Side-chain swaps in a minibinder against the CRISPR protein Cse2/CasB

The target was the bacterial type I-E CRISPR-associated protein Cse2/CasB, and the binder was an 81-residue helical protein.

Target sequence: MQNSQPEVVEKTPESLASIIGRISGLIASEHFPNSDRAALKRMNPKKEPPLSFYRFAFRHLSQNWQTQRKAWQAVLNGMALMSPHIHRPDQPLGKVLAEERYSEARLERLLGAGDEIQRTLILRAVRFLAAKKQAVNWVDIAYLLLTHEPDKRENLHMNIARHYYQNLESKEQ

Starting design: MLTEEIKDQITQFYYALQFTAEKKGKEVSLEKMYELFEKHKGNLYEIVKEIFGEDFELSKKSKEKVDYLNEFFKKEMKKLQ

Computed backbone of the complex, before any changes:
Amino acid sequence: MQNSQPEVVEKTPESLASIIGRISGLIASEHFPNSDRAALKRMNPKKEPPLSFYRFAFRHLSQNWQTQRKAWQAVLNGMALMSPHIHRPDQPLGKVLAEERYSEARLERLLGAGDEIQRTLILRAVRFLAAKKQAVNWVDIAYLLLTHEPDKRENLHMNIARHYYQNLESKEQ
Amino acid sequence: MLTEEIKDQITQFYYALQFTAEKKGKEVSLEKMYELFEKHKGNLYEIVKEIFGEDFELSKKSKEKVDYLNEFFKKEMKKLQ
């Protein structure tokens, strides 16, 4: 760590994409402990997380994960539900939802929901994809769960909708 | 030469591999993984053979993931040409 300067507060934090690659790789591995995977799958967003969540978070998430614990619970819960078909950076969320025929009405509710309701709807969309064994770009999902600034959220929603409508016709008969 | 999408998938594979590396007593850094990726032009079977030896056999599930990733890397590297 040679980049520390007294005046500069700049740190090079691990990118979200790097974090997603790490944790999805761990959770998707056939060698990931079955008891830990099961505990992550059973998480209830309305209840305190199990010790398996805390152990995983302290070992593998960024140092400031605690400030957004509920979002990270949703990330780990969703990845465990989708295992082993979790993360593909070439499969934007909007594209995958369109190709798998996730309805416009569901997408509209998901994008229009507030933080707590949106986490619930995101996890329902994740269960939809898990049932189809369809991996997705989890960086897209993580941004939805972790981004609270209104302008950035609007941009995220617009990009998801763009990908969705660009790909909707390819799945129509 | 490595795009963010390629690095993302290399990272995902690297962390999945760490369970096997630990069991086999092999130490592989992410930087070494990038070097091996360049050396073998994205062929994960060759990378795994170099790390674990010619006799190492992947499970059926791991072979399916490797086949997918090899095709993904092949496509992504062609876009850079």
């Amino acid at each position: 760590m040679q980049n520390s300067q007294p005046e500069v507060v700049e740190k090079t934090p691990e990118s979200l994409a790097s974090i997603i690659g790490r944790i999805s790789g761990l959770i998707a591995s056939e060698h990931f402990p079955n008891s830990d995977r099961a505990a992550l799958k059973r998480m209830n967003p309305k209840k305190e997380p199990p010790l398996s969540f805390y152990r995983f978070a302290f070992r593998h998430l960024s140092q400031n994960w605690q400030t957004q614990r509920k979002a990270w619970q949703a990330v780990l819960n969703g990845m465990a539900l989708m295992s082993p078909h979790i993360h593909r950076p070439d499969q934007p969320l909007g594209k995958v939802l369109a190709e798998e025929r996730y309805s416009e009405a569901r997408l509209e509710r998901l994008l229009g929901a507030g933080d707590e309701i949106q986490r619930t709807l995101i996890l329902r969309a994740v269960r939809f994809l898990a049932a189809k064994k369809q991996a997705v770009n989890w960086v897209d999902i993580a941004y939805l769960l972790l981004t609270h600034e209104p302008d950035k959220r609007e941009n995220l929603h617009m990009n998801i909708a763009r990908h969705y409508y660009q790909n909707l016709e390819s799945k129509e008969q | 030469m490595l795009t963010e999408e390629i690095k993302d998938q290399i990272t995902q594979f690297y962390y999945a591999l760490q369970f096997t590396a630990e069991k086999k007593g092999k130490e592989v850094s992410l930087e070494k993984m990038y070097e091996l990726f360049e050396k073998h032009k994205g062929n994960l079977y060759e990378i795994v053979k170099e790390i674990f030896g010619e006799d190492f056999e992947l499970s059926k599930k791991s072979k399916e993931k490797v086949d997918y990733l090899n095709e993904f890397f092949k496509k992504e590297m062609k876009k850079l040409q």

The binder's first helix lay along a target helix and the loop after it, with T11, Q12, Y15 and F19 covering the target's surface from G21 to F32. Binder D8, Q9 and Q12 met a second target loop at H87 and P89. From the binder's fourth helix, Y68 and F72 reached that loop's R88 and D90, while binder S59 hydrogen-bonded to target E30.

All structures and outcomes here were computed, and none was measured. Each variant was made from the best design so far, called the baseline, and compared with it. Swaps always name binder residues.

1. Q12L replaced a first-helix glutamine that rested on target G21 and hydrogen-bonded to the backbone of target H87. Once it was introduced, the design became a weaker binder in the prediction. No reliable pose emerged, so the cause was uncertain, though leucine cannot offer the polar contacts of an amide.

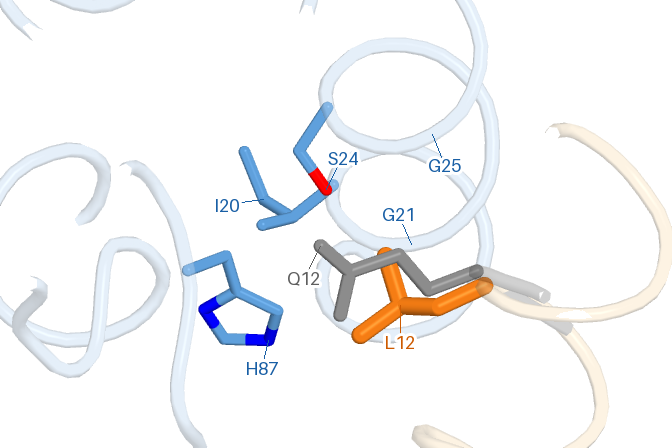
Q12L laid onto the earlier pose near target G21, S24 and H87, with the old side chain gray, the new one orange and target residues blue. Only one of the repeated predictions is pictured each time, with dashes for its possible hydrogen bonds; a bond that most other predictions lack is treated as absent in the text.

2. K65Q changed a fourth-helix lysine that only grazed target A28. Compared with the baseline, it was predicted to preserve affinity. The glutamine made no lasting contact, suggesting a peripheral position. Elsewhere, binder A16 gained a backbone hydrogen bond to target S29 and binder F19 reached target P33, without evident benefit. The baseline stood.

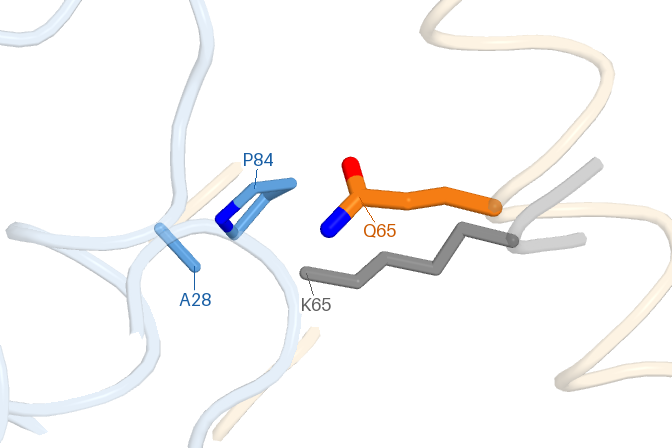
K65Q with target A28 and P84.

3. A16Y enlarged a first-helix alanine that lightly touched target G25 and S29. With this swap, predicted binding was much better. The tyrosine packed against target A28 and S29, with a backbone hydrogen bond to S29, while binder Y15 reached target G25 and binder F19 reached target P33. The ring probably covered a surface of small residues that alanine had left open. This variant became the baseline.

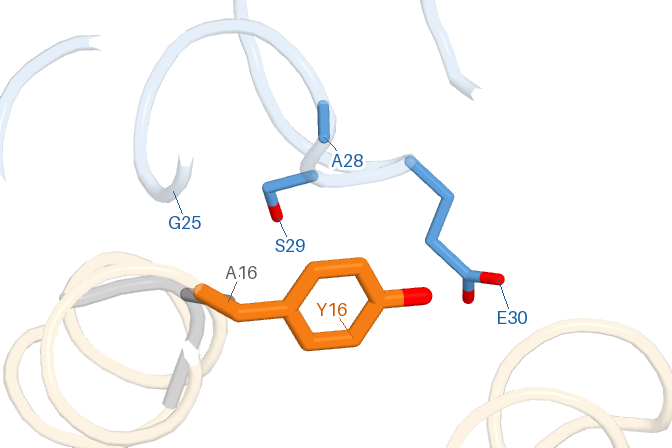
A16Y with target G25, A28 and S29.

4. F72L replaced the fourth-helix phenylalanine lying against target D90. The design became a far weaker binder in the model. Leucine hardly reached D90, which suggested that hydrophobicity was insufficient without the ring's reach and flat face.

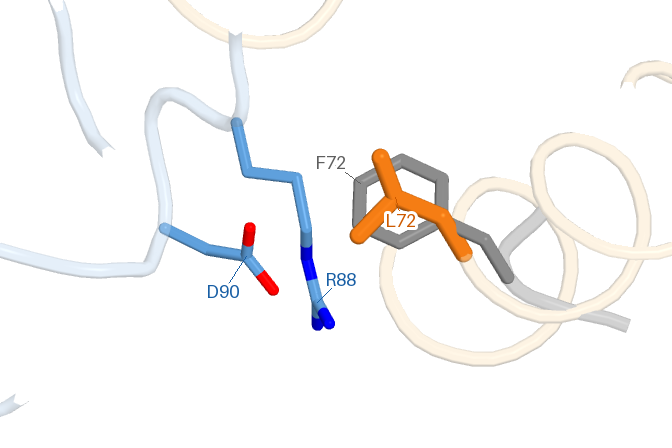
F72L with target R88 and D90.

5. E5D+S59R+F72L altered a first-helix glutamate resting on target P89, the loop serine bonded to target E30, and the phenylalanine on target D90. The combination was predicted to reduce affinity sharply, and it yielded no dependable pose. F72L had been very costly alone, so little could be concluded about the other swaps.

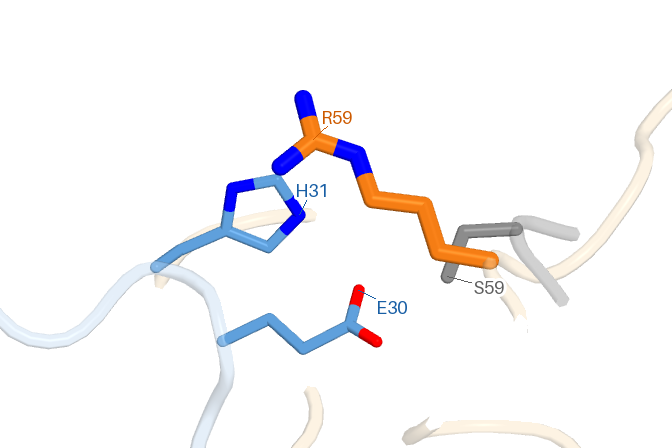
S59R with target E30 and H31.

6. Y16K put a flexible, charged chain in place of the tyrosine on target A28 and S29. Binding was expected to be much poorer, and the binder could not be placed with confidence. Lysine was probably a poor substitute for a ring on this uncharged patch.

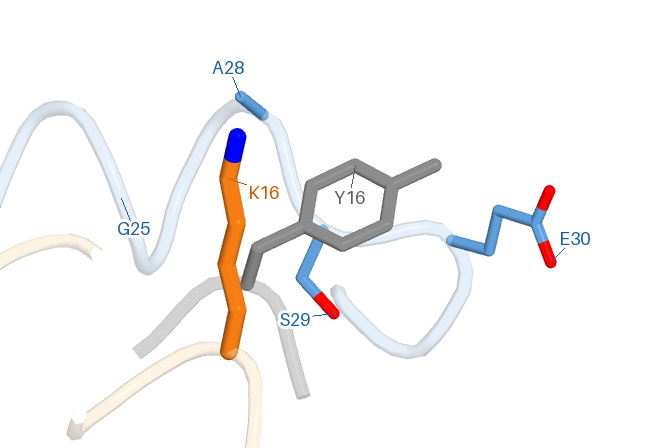
Y16K with target G25, A28, S29 and E30.

7. T20I changed a first-helix threonine that just brushed target H31. Once it was made, the modelled binder became weaker. Isoleucine did pack against H31, so the contacts did not explain the loss; touching more of the target was no guarantee of improvement.

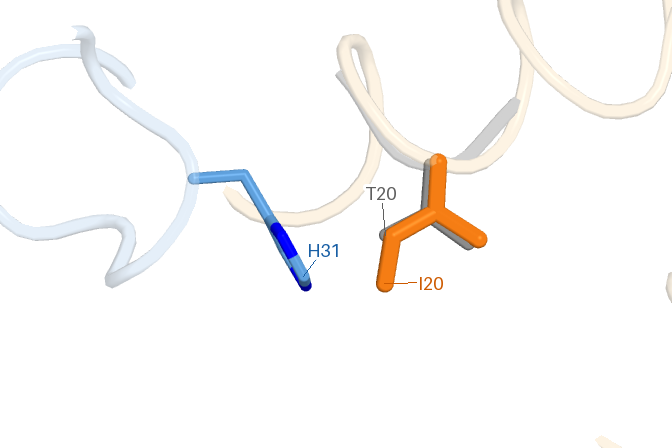
T20I with target H31.

8. Y15R replaced the first-helix tyrosine that covered target R22, G25 and L26. It was predicted to reduce affinity greatly, and no trustworthy pose was found. Loss of the ring's packing was a likely cause, perhaps compounded by placing a positive charge beside target R22.

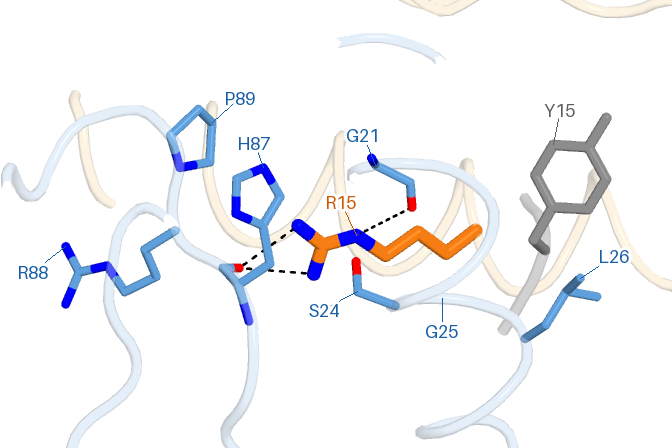
Y15R with target G21, G25 and L26.

9. Q12Y+F19G+K61N changed the glutamine bonded to target H87, the phenylalanine spread over target L26, S29, H31, F32 and P33, and a fourth-helix lysine at the edge of target E30. Computed binding was much poorer. Y12 packed on target G21, S24 and G25 without the bond to H87, G19 barely reached H31, and N61 stayed marginal. The first helix also lost contacts with target P89. Removing the F19 ring was a plausible cause, but no variant tested it alone.

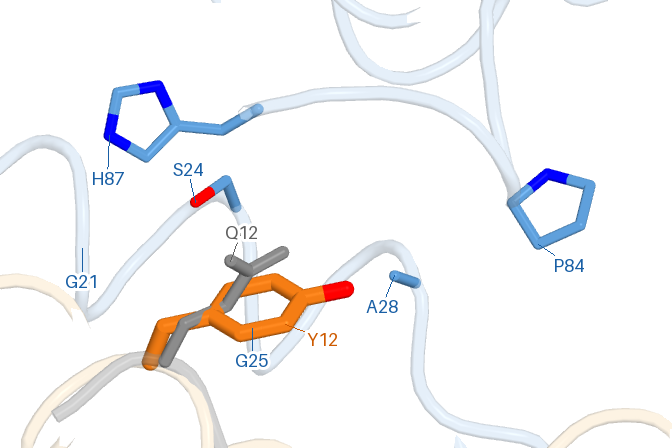
Q12Y with target G21, S24, G25 and H87.

10. D8V+Q12S+Y16T replaced the aspartate and glutamine bonded to target H87, along with the tyrosine on target A28 and S29. The design became a much weaker binder in the prediction and had no reliable pose. Hydrogen-bonding groups and aromatic packing had been changed together, so their effects could not be separated.

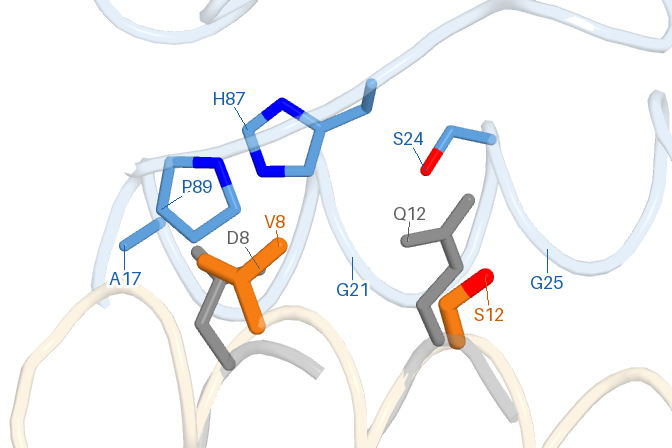
D8V and Q12S laid onto the earlier pose near target A17, G21, H87 and P89.

11. F72K placed a positive charge where the phenylalanine met target D90. Relative to the baseline, it was predicted to reduce affinity steeply. The lysine formed a salt bridge with D90, while binder E5 came close to the same acid, a pairing of like charges. Taken with F72L, this suggested that the ring's packing was worth more than an ion pair, which must compete with water.

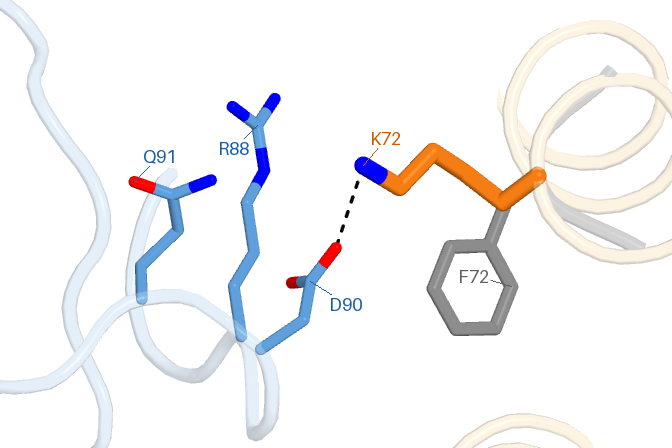
F72K with target R88, D90 and Q91.

12. Y16Q exchanged the tyrosine on target A28 and S29 for a neutral amide. With this swap, binding was expected to be far poorer. Glutamine touched target G25 and S29 but lost A28 and the backbone hydrogen bond. Since alanine, lysine and glutamine all trailed tyrosine, the position appeared to favor a broad ring.

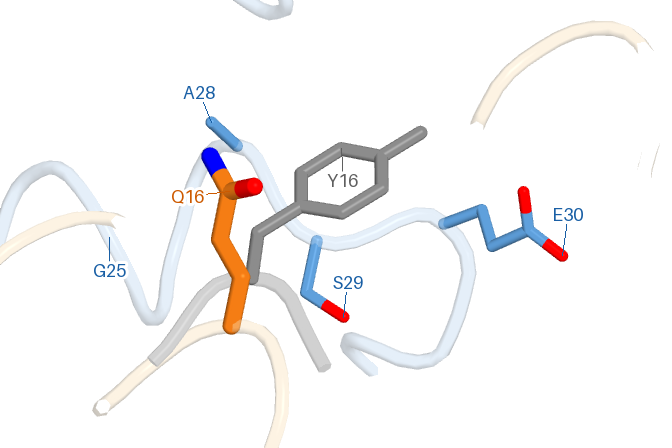
Y16Q with target G25, A28 and S29.

13. Y15L substituted a smaller hydrophobic side chain for the tyrosine over target R22, G25 and L26. The predicted binder became far weaker, with no convincing pose. As neither leucine nor arginine could stand in, the tyrosine's shape probably mattered, although its hydroxyl was never tested separately.

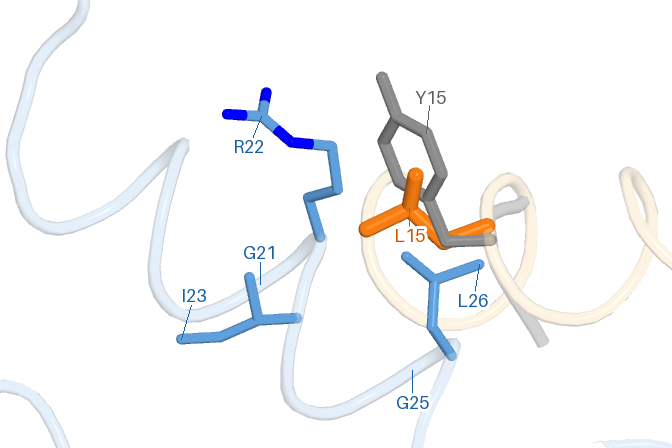
Y15L laid onto the earlier pose near target R22, G25 and L26.

14. D8N neutralized the first-helix aspartate that hydrogen-bonded to target H87 and rested on target P89. It was predicted to enhance affinity greatly. Asparagine kept the bond to H87 and added one to the backbone of target A17, while binder Q12 gained one to target S24. An amide can donate a hydrogen bond to a backbone carbonyl, as a charged aspartate cannot, which probably let N8 link the target's helix and loop. The baseline now carried D8N+A16Y.

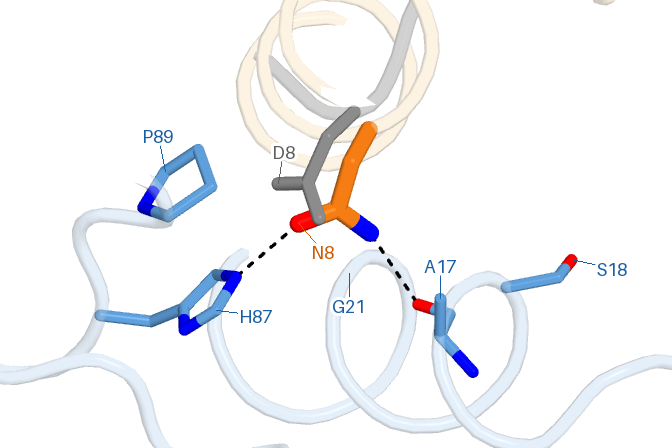
D8N with target A17, H87 and P89.

15. E5L+I47V+K65Q changed the glutamate on target P89, a third-helix isoleucine with no lasting target contact, and the lysine that now grazed target P84. Predicted binding was better. L5 packed on target P89 and D90, whereas V47 and Q65 stayed as remote as their predecessors. Binder Q9 gained a hydrogen bond to the backbone of target H87, and binder Q12 gave up its bonds to H87 and S24 to pack on target S24 and G25. Removing an acid near D90 may have helped, but the gain could not be assigned to one swap. All three entered the baseline.

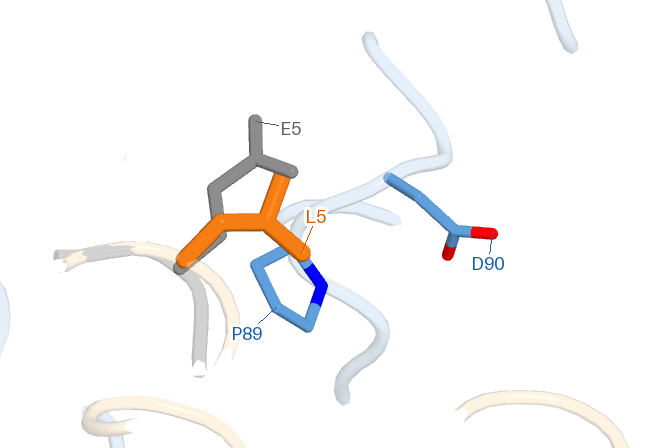
E5L with target P89 and D90.

16. N8H+Q9L+K75M replaced the asparagine linking target A17 and H87, the glutamine bonded to the H87 backbone, and a fourth-helix lysine that paired with target D90 near the like-charged R88. The design became a far weaker binder in the model. H8 merely packed on A17, L9 retained only packing on target P89, and M75 lost contact. Binder Q12 returned to H87, and binder F72 lost its contact with target R88. The combined loss of polar bonds was the likely reason.

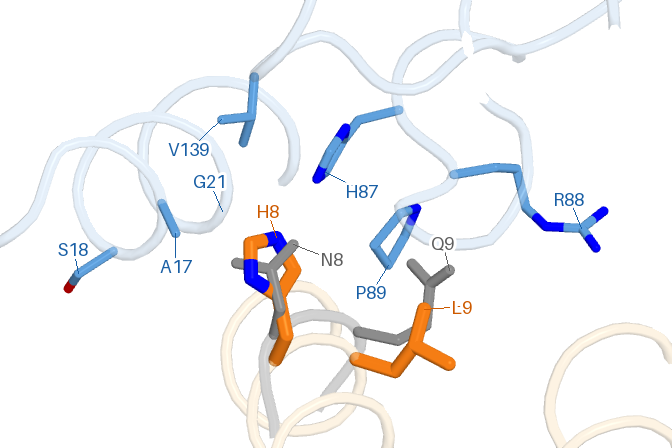
N8H and Q9L with target A17, H87 and P89.

17. Q9L+T20M+E76K changed that same glutamine, the threonine beside target H31, and a fourth-helix glutamate close to target D90. Together they were predicted to reduce affinity. L9 again lacked the bond to target H87, M20 packed on H31, and K76 made no steady contact. Binder Q12 and F72 shifted as in the preceding variant, hinting at a shared effect of Q9L, though it was never isolated. Removing the like-charge pairing with D90 did not offset the loss.

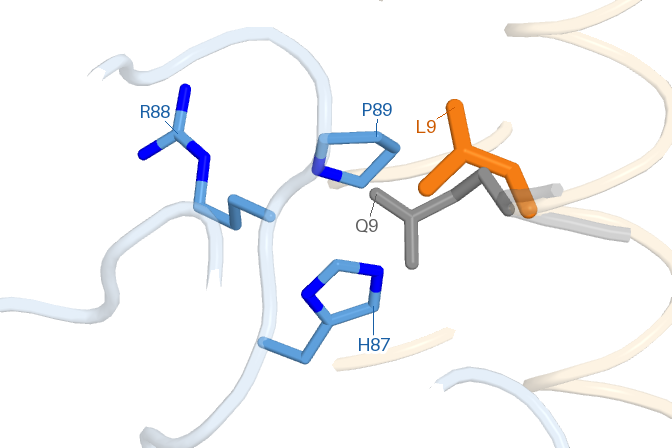
Q9L with target H87, R88 and P89.

18. L5K replaced the leucine on target P89 and D90. With this swap, binding was expected to be comparable. Lysine still packed on P89, presumably through its aliphatic stem, so leucine itself seemed unnecessary. The baseline kept L5.

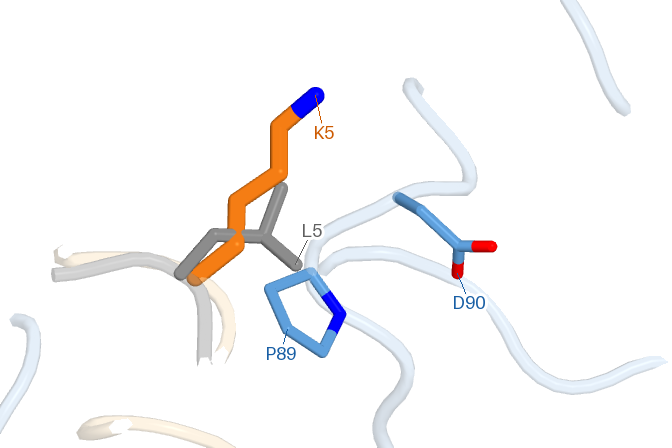
L5K with target P89 and D90.

The best design overall was variant 15, which carried E5L+D8N+A16Y+I47V+K65Q. It had a confidently modelled interface and was predicted to bind far better than the starting design.

Final design: MLTELIKNQITQFYYYLQFTAEKKGKEVSLEKMYELFEKHKGNLYEVVKEIFGEDFELSKKSKEQVDYLNEFFKKEMKKLQ

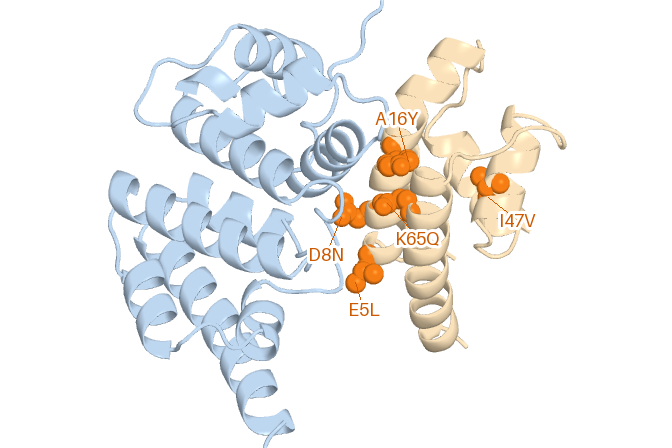
The final complex, with the target pale blue, the binder pale orange and the side chains that differ from the start as orange spheres.

For this target, the predictions favored a row of aromatic side chains on the binder's first helix: Y15 over target R22, G25 and L26, Y16 over target A28 and S29, and, on less direct evidence, F19 across target L26 and the loop from S29 to P33. They also favored F72 against target R88 and D90, beside the untested Y68.

Near target H87, the preference was for neutral amides: asparagine at binder position 8, reaching the backbone of target A17, and glutamine at 12 and probably at 9. Position 5 accepted leucine or lysine, and position 65 lysine or glutamine. The changes to avoid were replacing the rings with aliphatic or polar side chains, even for a salt bridge, removing the amides, restoring the acid at position 8, and putting a larger hydrophobic residue at position 20.